# Side-chain edits in a nanobody against a Bacillales lipoprotein

The target is the small peptidoglycan-associated lipoprotein from Bacillales, or possibly one domain of it.

Target sequence: MKLKLGSIFFSMFLLAACSTVDSDALANINLDGEGYHLLFFSDEEKIKLENNYYDVLLDLRKKFPNEMADVILVQSTNKNEKIKKFDVSVYPTLIVIKDGEEKTRIEGKKSKREIMNHLMDAMEKQKTK

Starting nanobody, numbered sequentially rather than by an antibody scheme: EVQLVESGGGLVQPGGSLTLSCAASGFTVIRYNMAWYRQAPGKKRELVAGIFAGDLILYADSVKGRFTISRDNAKNSVYLQMNSLRAEDTAVYYCAAWLMDPVTGELIIYWGQGTLVTVSS

Here is the predicted structure of the unmutated complex.
């Protein structure tokens, strides 16, 4: 009986040690919480398409600091369960989440005006002309 | 001639800290998108942190709250302060700089040589 108990204990101990690795900052963020959460999905092979997103994000953070406070880069290699539900296959992709619900997403090559209009609409702000 | 030179990599224990530096020459860092990428064995190179469009700072989910990117315009340098290091942070870290050419509209990307960070007990 001693060998049986020792074997089970070692197996459980090894599994517990493997499960202590936490490399995912998304485990600490509540995407279902109140307010706006923005996820920007980035892939190195698509850097050329990302500039307009950065320009618009900077402009909107200056105008709407509360709504634009929580912007997180998500790498294309991310396997987190919270990320899988968004089913992102196009890079770049910007997803706006409000109060736990996806309000909009913007995919691929877009102009600054297209990105601005999508984000203003998702934040329920009047579009400027 | 444009150059990016990384330094500060090394061997560190889990929970430790390192500061990476990227010294730029041939351009002014304030005018470029500046970023840190990393490539772990068997993985694609991935964006870790960046200073975009002059003043927008973004972090990858895996490093947010532990890593801090900063820029020193007087030294024409970018830094990555890495705290609370984990084994999964082991990678070659690359400094990258890019700008859209205002005449051609072409994206020009410069990469440093990379600096190895190893997090191991």
């Amino acid at each position: 009986m001693k060998l049986k108990l020792g074997s089970i204990f070692f197996s459980m101990f090894l599994l517990a040690a493997c499960s202590t690795v936490d490399s995912d900052a998304l485990a600490n963020i509540n995407l279902d919480g109140e307010g706006y959460h923005l996820l920007f999905f980035s892939d190195e092979e698509k850097i050329k398409l990302e500039n307009n997103y950065y320009d618009v994000l900077l402009d909107l953070r200056k105008k709407f600091p509360n709504e634009m406070a929580d912007v997180i880069l998500v790498q294309s290699t991310n396997k987190n369960e919270k990320i899988k539900k968004f089913d992102v296959s196009v890079y770049p992709t910007l997803i706006v989440i409000k109060d736990g619900e996806e309000k909009t997403r913007i995919e691929g090559k877009k102009s600054k005006r297209e990105i601005m209009n999508h984000l203003m609409d998702a934040m329920e702000k009047q579009k400027t002309k | 001639e444009v150059q990016l030179v990384e330094s500060g990599g090394g061997l560190v224990q889990p929970g430790g800290s390192l500061t990476l530096s990227c010294a730029a020459s041939g351009f002014t860092v304030i005018r470029y998108n500046m970023a840190w990428y990393r490539q772990a064995p068997g993985k694609k190179r991935e964006l870790v942190a960046g200073i975009f469009a002059g003043d927008l700072i973004l972090y990858a989910d895996s490093v947010k709250g532990r890593f801090t990117i900063s820029r020193d315009n007087a030294k024409n340098s970018v830094y990555l302060q890495m705290n609370s290091l984990r084994a999964e942070d082991t990678a070659v870290y690359y400094c990258a700089a890019w700008l859209m050419d205002p005449v051609t509209g072409e994206l020009i990307i410069y990469w440093g040589q990379g600096t190895l960070v190893t997090v191991s007990s």

Every structure and every verdict on binding here comes from computation, not measurement.

## Round 1

The starting nanobody, the first baseline, receives Ile57→Pro/Val103→Ser/Ile109→Phe. Its Ile57 grazes target Arg61, Val103 has no steady partner, and Ile109 rests against target Ile47.

Predicted affinity falls sharply, and the edits are dropped. No reliable complex emerges. Proline may distort the CDR2 backbone, or phenylalanine may crowd the target helix, but the effects cannot be separated.

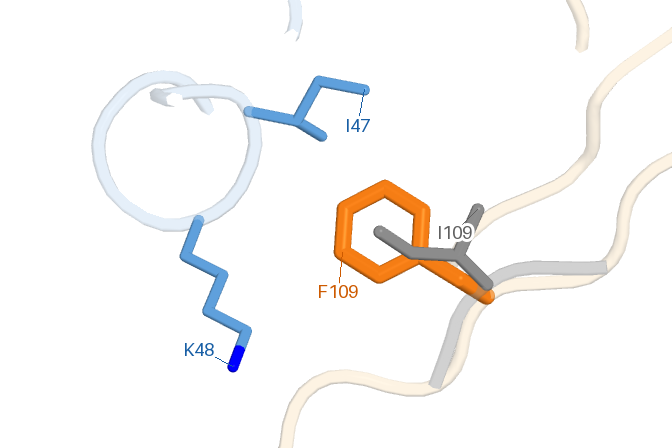
Ile109→Phe overlaid on the baseline pose near target Ile47 and Lys48, with the old side chain gray, the new one orange and target residues blue. Throughout, dashed lines are the polar contacts of just the one model drawn; the discussion ignores those that don't recur across predictions.

## Round 2

The edits are Phe52→Leu/Gly105→Asp. In the binder, Phe52 of CDR2 lies against target Tyr54, while Gly105 of CDR3 makes no lasting contact.

The pair is computed to be favorable and enters the baseline. Leu52 still meets Tyr54, and Asp105 forms a backbone hydrogen bond with target Lys48, although binder Arg86 and Ile109 lose some packing. The new bond may anchor CDR3, but neither edit is tested alone.

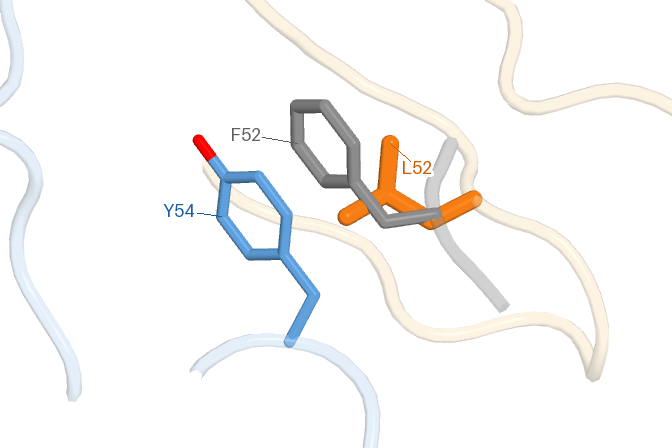
Phe52→Leu beside target Tyr54.

## Round 3

Leu58→Met alters a CDR2 residue nestled among target Tyr54, on a helix, and Val71 and Leu73, on a strand.

The calculation disfavors it, so leucine stays. Methionine keeps the strand contacts and reaches target Phe40 but leaves Tyr54, as does binder Leu56. Leucine's shape probably bridges helix and strand better than a flexible, unbranched chain does.

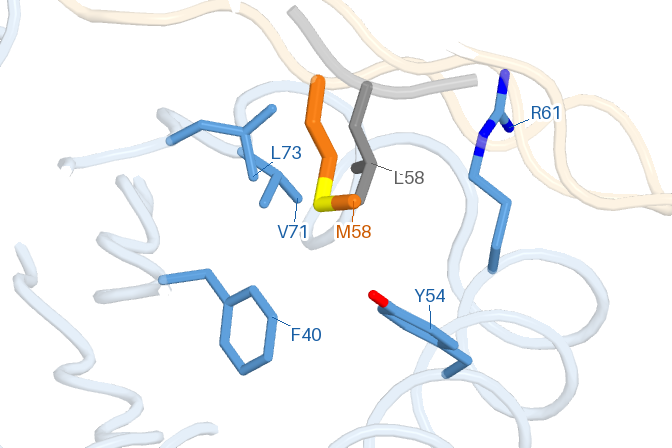
Binder Leu58→Met among target Phe40, Tyr54, Arg61, Val71 and Leu73.

## Round 4

Leu58→Trp/Asp105→Glu changes the same bridging leucine along with the aspartate bonded to target Lys48.

The variant is expected to be a much weaker binder and is set aside. Its placement on the target is uncertain. Tryptophan may be too large for the space between helix and strand, though the longer acid could also contribute.

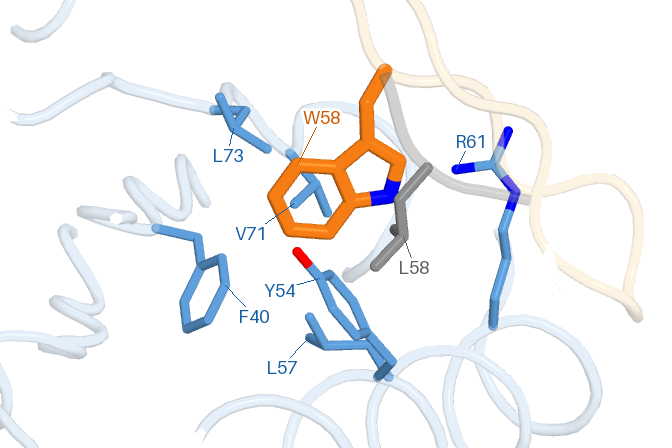
Binder Leu58→Trp with target Phe40, Tyr54, Leu57, Arg61, Val71 and Leu73.

## Round 5

Ile109→Val removes one carbon from a CDR3 residue that now only brushes target Ile47.

By the model, this nanobody is far less likely to bind, and Ile109 is retained. No dependable binding orientation is found. So faint a contact does not explain so large an effect; perhaps isoleucine supports the shape of CDR3 itself.

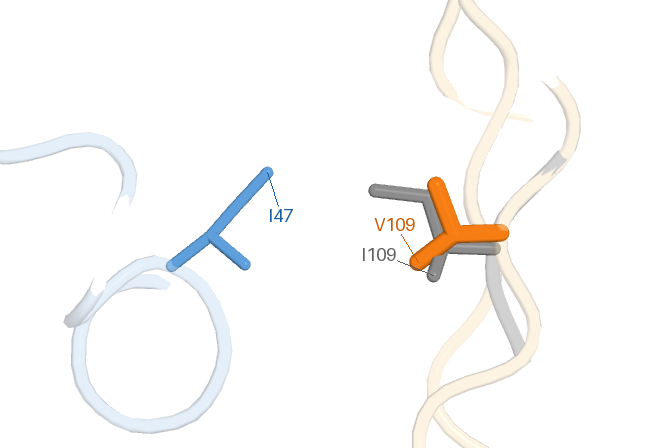
Ile109→Val next to target Ile47.

## Round 6

Ile57→Glu/Met100→Asp puts two acids into the binder. Ile57 lightly touches target Arg61, and Met100, in CDR3, leans on target Lys48 and Asn51.

The combination is computed to be strongly unfavorable, leaving the baseline unchanged. The model cannot settle on a complex. Despite the positive charges nearby, partly burying a carboxylate may cost more in lost hydration than charge pairing returns.

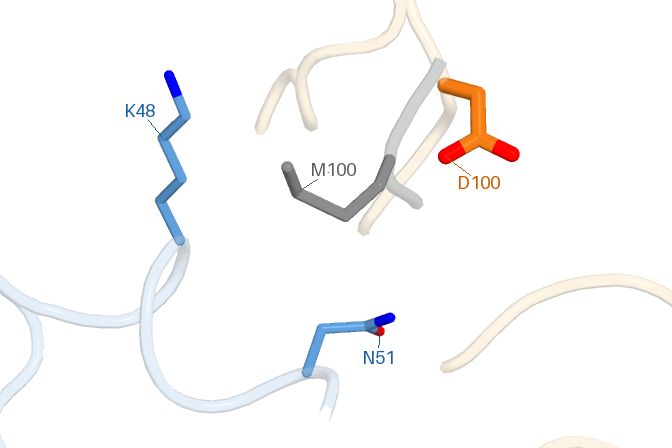
Met100→Asp superimposed on the baseline pose, with target Lys48 and Asn51.

## Round 7

Next comes Leu52→Phe/Leu56→Ile/Met100→Trp. Binder Leu52 contacts target Tyr54, binder Leu56 spans target Tyr54, Leu57 and Leu58, and binder Met100 meets target Lys48 and Asn51.

Predicted affinity falls steeply, and none of the edits is kept. Without a trustworthy structure, the cause remains open. Extra bulk at position 100 and branching next to the backbone at position 56 are both plausible.

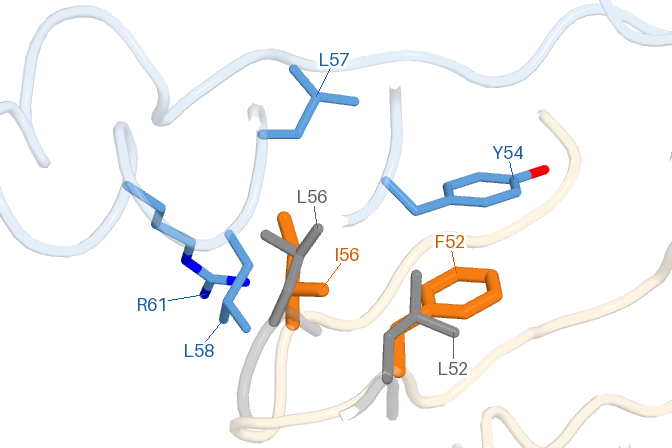
Leu56→Ile and Leu52→Phe facing target Tyr54, Leu57, Leu58 and Arg61.

## Round 8

Met100→Val, made alone, shortens the side chain lying against target Lys48 and Asn51.

The calculation strongly favors this edit, and it joins the baseline. Valine keeps both partners, while in CDR2, Ala53 gains contact with target Tyr54 and Asp55 with target Leu58. A compact nonpolar residue may let the nanobody sit closer along the helix, consistent with the poor results for variants carrying aspartate or tryptophan here.

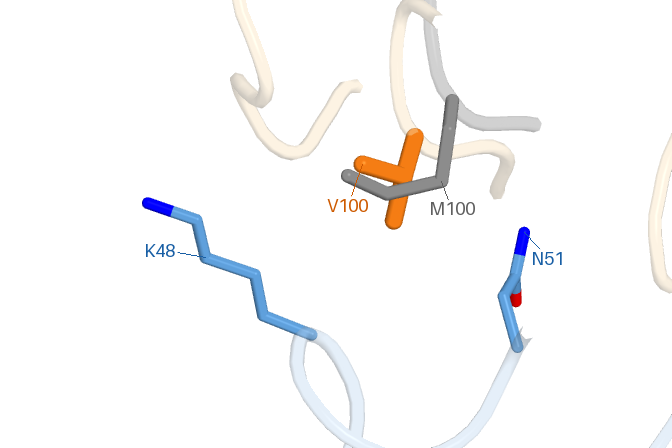
Met100→Val beside target Lys48 and Asn51.

## Round 9

Asn33→Ile/Leu56→Phe/Trp98→Met involves all three CDRs. Each original residue touches target Tyr54. Asn33 also hydrogen-bonds to target Asn51, Leu56 contacts target Leu57 and Leu58, and Trp98 covers target Ile47.

A much weaker binder is expected, so the baseline stands. The complex is too uncertain to interpret. A lost hydrogen bond, crowding at position 56 or removal of the broad indole ring could each be responsible.

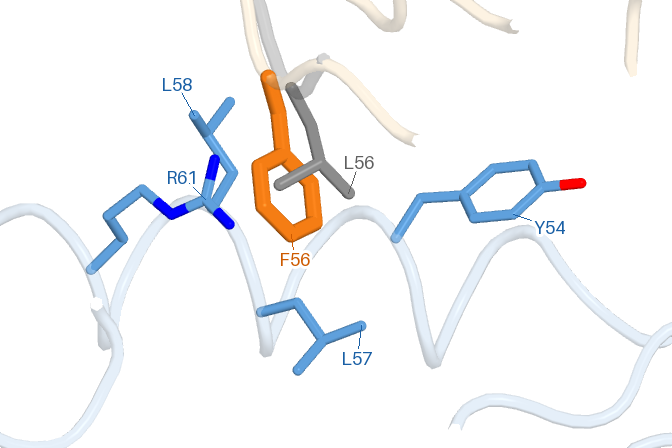
Leu56→Phe laid over the baseline pose, with target Tyr54, Leu57, Leu58 and Arg61.

## Round 10

The binder receives Asn33→Thr/Asp105→Pro/Leu107→Phe. Asn33 engages target Asn51 and Tyr54. Asp105 has its backbone bond with target Lys48 and a salt bridge to target Lys109, and Leu107 sits against target Ile47 and Lys48.

These edits are heavily disfavored by the calculation and are discarded. No convincing bound arrangement appears. Proline removes a charge and a backbone NH, which may unsettle CDR3, but the other edits could matter as much.

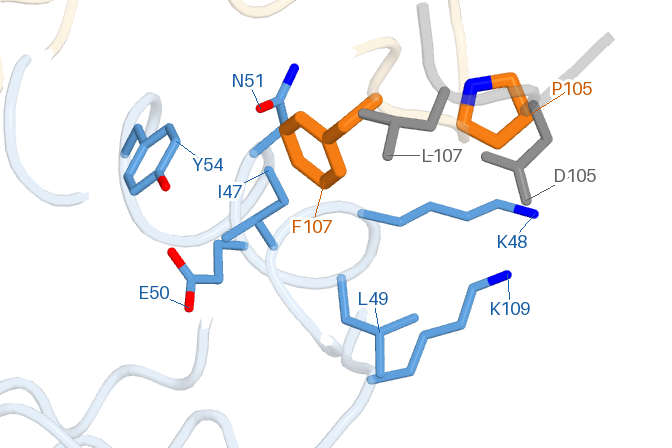
Leu107→Phe and Asp105→Pro overlaid on the baseline pose near target Ile47, Lys48, Asn51 and Lys109.

## Round 11

In Ile30→Ser/Leu52→Phe/Asp55→Gln, the CDR1 residue Ile30 has no steady target contact. In CDR2, Leu52 touches target Tyr54 and Asp55 touches target Leu58.

Predicted affinity rises, and all three edits are carried forward. Phe52 and Gln55 keep those partners, and Ser30 stays clear of the target. Binder Ala53 now reaches target Leu58, while binder Ala60 and Ser62 engage target Gln75. A neutral amide may suit a leucine neighbor better than a carboxylate does, although no single edit can be credited.

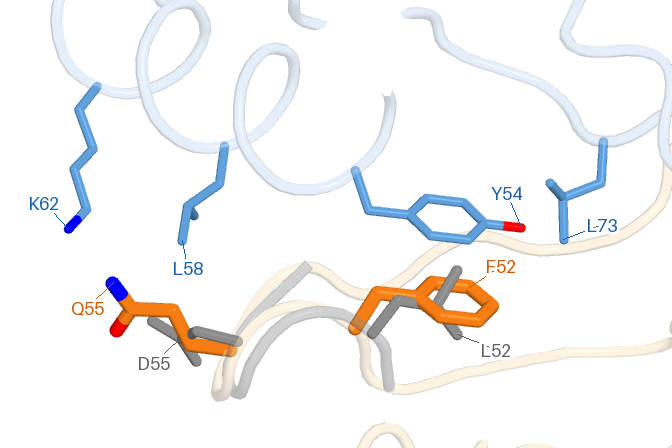
Leu52→Phe and Asp55→Gln with target Tyr54, Leu58, Lys62 and Leu73.

## Round 12

Trp98→Ser replaces a CDR3 ring that stretches across target Ile47, Glu50, Asn51 and Tyr54.

The edit is computed to be unfavorable, and tryptophan remains. Serine only skims Ile47, and a salt bridge between binder Asp105 and target Lys48 disappears. The small polar side chain probably leaves too much of the helix face uncovered.

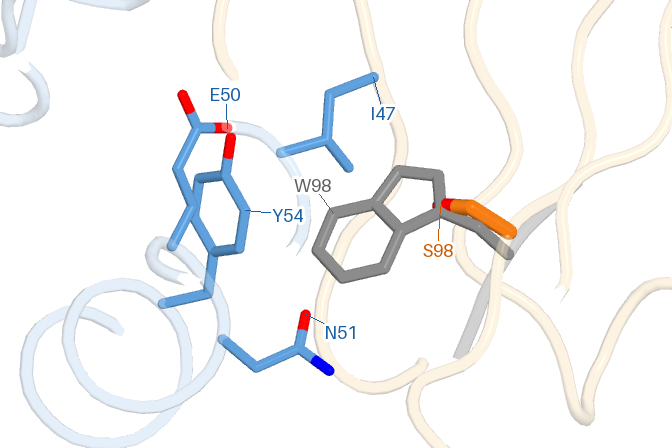
Trp98→Ser opposite target Ile47, Glu50, Asn51 and Tyr54.

## Round 13

Phe52→Trp enlarges the binder ring that rests on target Tyr54.

The model rates the variant less likely to bind, and it is not adopted. Tryptophan still contacts Tyr54, but binder Asn33 loses its hydrogen bond to target Asn51, and binder Ala53 and Gln55 part from target Leu58. The larger ring may prop its neighbors away from the helix.

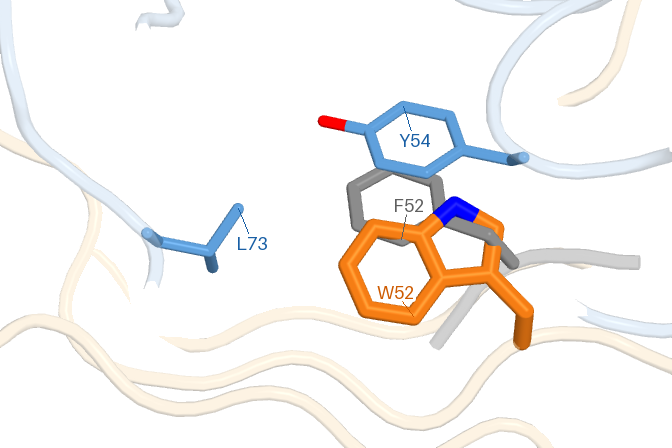
Phe52→Trp near target Tyr54 and Leu73.

## Round 14

Leu56→Met/Tyr59→Ile changes two CDR2 residues. Leu56 contacts target Tyr54, Leu57, Leu58 and Arg61, and the backbone of Tyr59 hydrogen-bonds to that of target Leu73.

Predicted affinity falls, so the baseline holds. Met56 loses Tyr54, Ile59 keeps only a glancing contact with Leu73, and the salt bridge from binder Lys64 to target Asp70 breaks. Side-chain edits can apparently disturb backbone pairing, though either one could be the cause here.

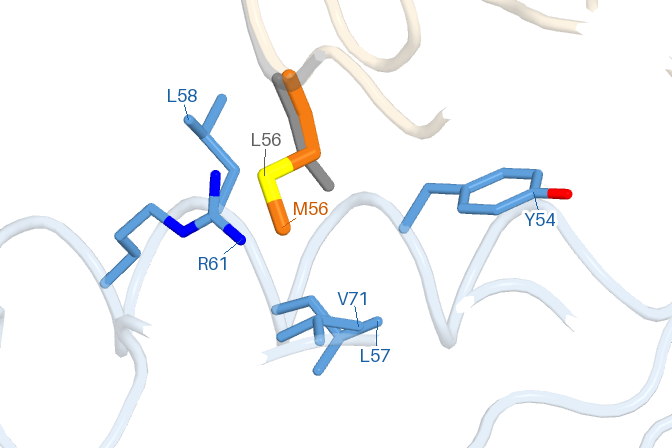
Leu56→Met among target Tyr54, Leu57, Leu58, Arg61 and Val71.

## Round 15

Leu56→Arg/Leu58→Ile alters both binder leucines that meet target Tyr54. The first also touches target Leu57, Leu58 and Arg61, and the second target Val71 and Leu73.

The pair is computed to be highly unfavorable and is rejected. The nanobody has no well-defined position on the target. Arginine brings positive charge to a nonpolar patch beside Arg61, and isoleucine shifts a branch point; either might spoil the fit.

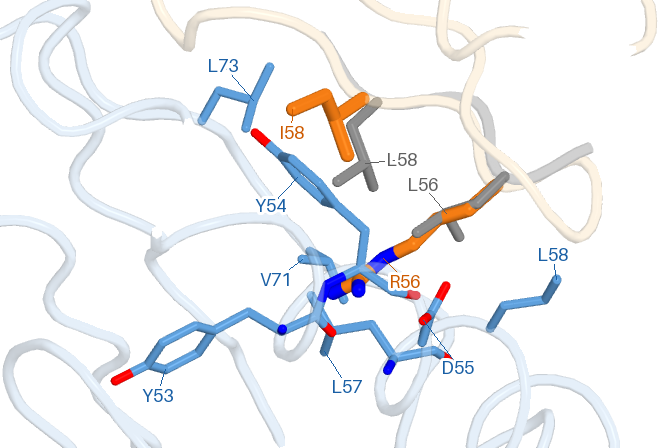
Binder Leu56→Arg and Leu58→Ile superimposed on the baseline pose near target Tyr54, Leu57, Leu58, Val71 and Leu73.

## Round 16

Leu58→Phe introduces a ring at the binder position that contacts target Tyr54, Val71 and Leu73.

The result is expected to be a far weaker binder, and leucine is kept. Phenylalanine retains all three partners, yet in the framework Lys44 loses its salt bridge to target Asp43, and Glu46 loses target Gln75 and Thr77. The added bulk may tilt the whole nanobody, so preserved local contacts need not mean a preserved interface.

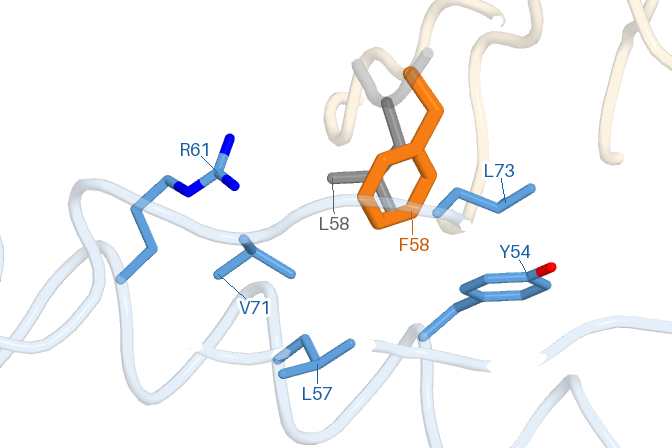
Binder Leu58→Phe with target Tyr54, Leu57, Arg61, Val71 and Leu73.

## Round 17

Tyr59→Phe/Trp98→Phe exchanges two binder aromatics. Tyr59 pairs through its backbone with target Leu73, and Trp98 covers target Ile47, Glu50, Asn51 and Tyr54.

Binding becomes much less likely, by the model, and both edits are dropped. No credible complex is obtained. Each edit removes a hydrogen-bonding group, but the contacts do not explain why the penalty exceeds that of serine at position 98.

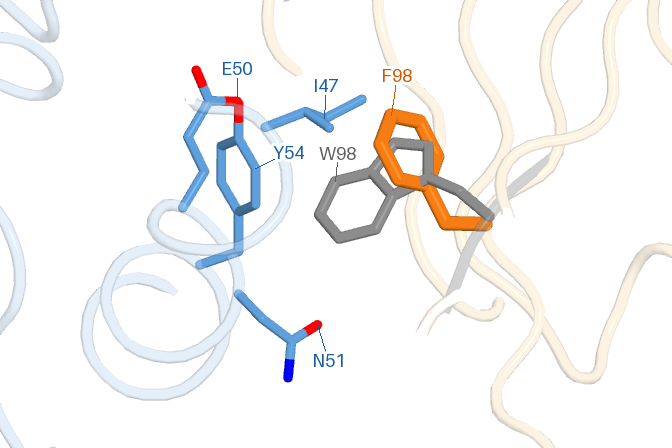
Trp98→Phe laid over the baseline pose, with target Ile47, Glu50, Asn51 and Tyr54.

## Round 18

Phe52→Met swaps the ring against target Tyr54 for a flexible chain.

The calculation disfavors the change, and Phe52 stays. Methionine still meets Tyr54, and some contacts form elsewhere, but binder Ala53 and Gln55 lose target Leu58, and binder Glu46 loses its hydrogen bond to target Thr77. As with tryptophan, the shape at position 52 seems to affect how the neighboring loop sits.

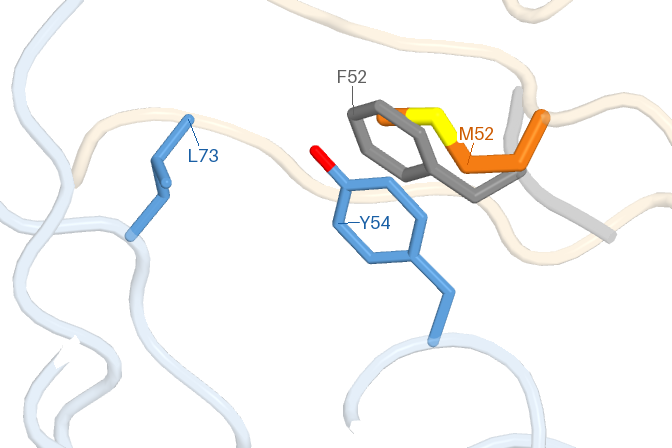
Phe52→Met near target Tyr54 and Leu73.

## The resulting design

The best design is the baseline set in round 11: EVQLVESGGGLVQPGGSLTLSCAASGFTVSRYNMAWYRQAPGKKRELVAGIFAGQLILYADSVKGRFTISRDNAKNSVYLQMNSLRAEDTAVYYCAAWLVDPVTDELIIYWGQGTLVTVSS

It differs from the start by Ile30→Ser/Asp55→Gln/Met100→Val/Gly105→Asp, with position 52 back at phenylalanine. Its interface is modelled with confidence, and its predicted affinity is far above that of the starting nanobody.

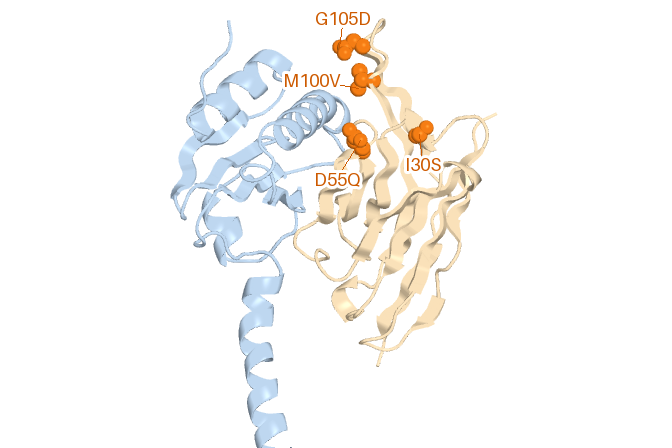
The final complex, with the target pale blue, the binder pale orange and side chains that differ from the start as orange spheres.

## What this target wants from a binder

The predictions favor closely fitted nonpolar side chains around target Tyr54. Binder position 58 prefers leucine to methionine and, by a wide margin, to phenylalanine. Position 52 prefers phenylalanine to tryptophan or methionine, with leucine also workable. Leucine appears best at 56, and neutral glutamine suits 55, though both positions change only alongside others.

Along target Ile47 to Asn51, the calculation favors a broad tryptophan at binder position 98, a compact valine at 100 and isoleucine at 109. Binder Asp105, which pairs with target Lys48, has less direct support, as do binder Asn33 and Leu107.

The best model also holds backbone hydrogen bonds from binder Tyr59 and Asp61 to target Leu73. Framework residues Lys44, Arg45 and Lys64 form salt bridges with target Asp43, Glu44 and Asp70, respectively.

The predictions argue against extra bulk at binder positions 52 and 58, against trimming 98 or 109 and, more tentatively, against charge at 56 or 100 and proline at 57 or 105.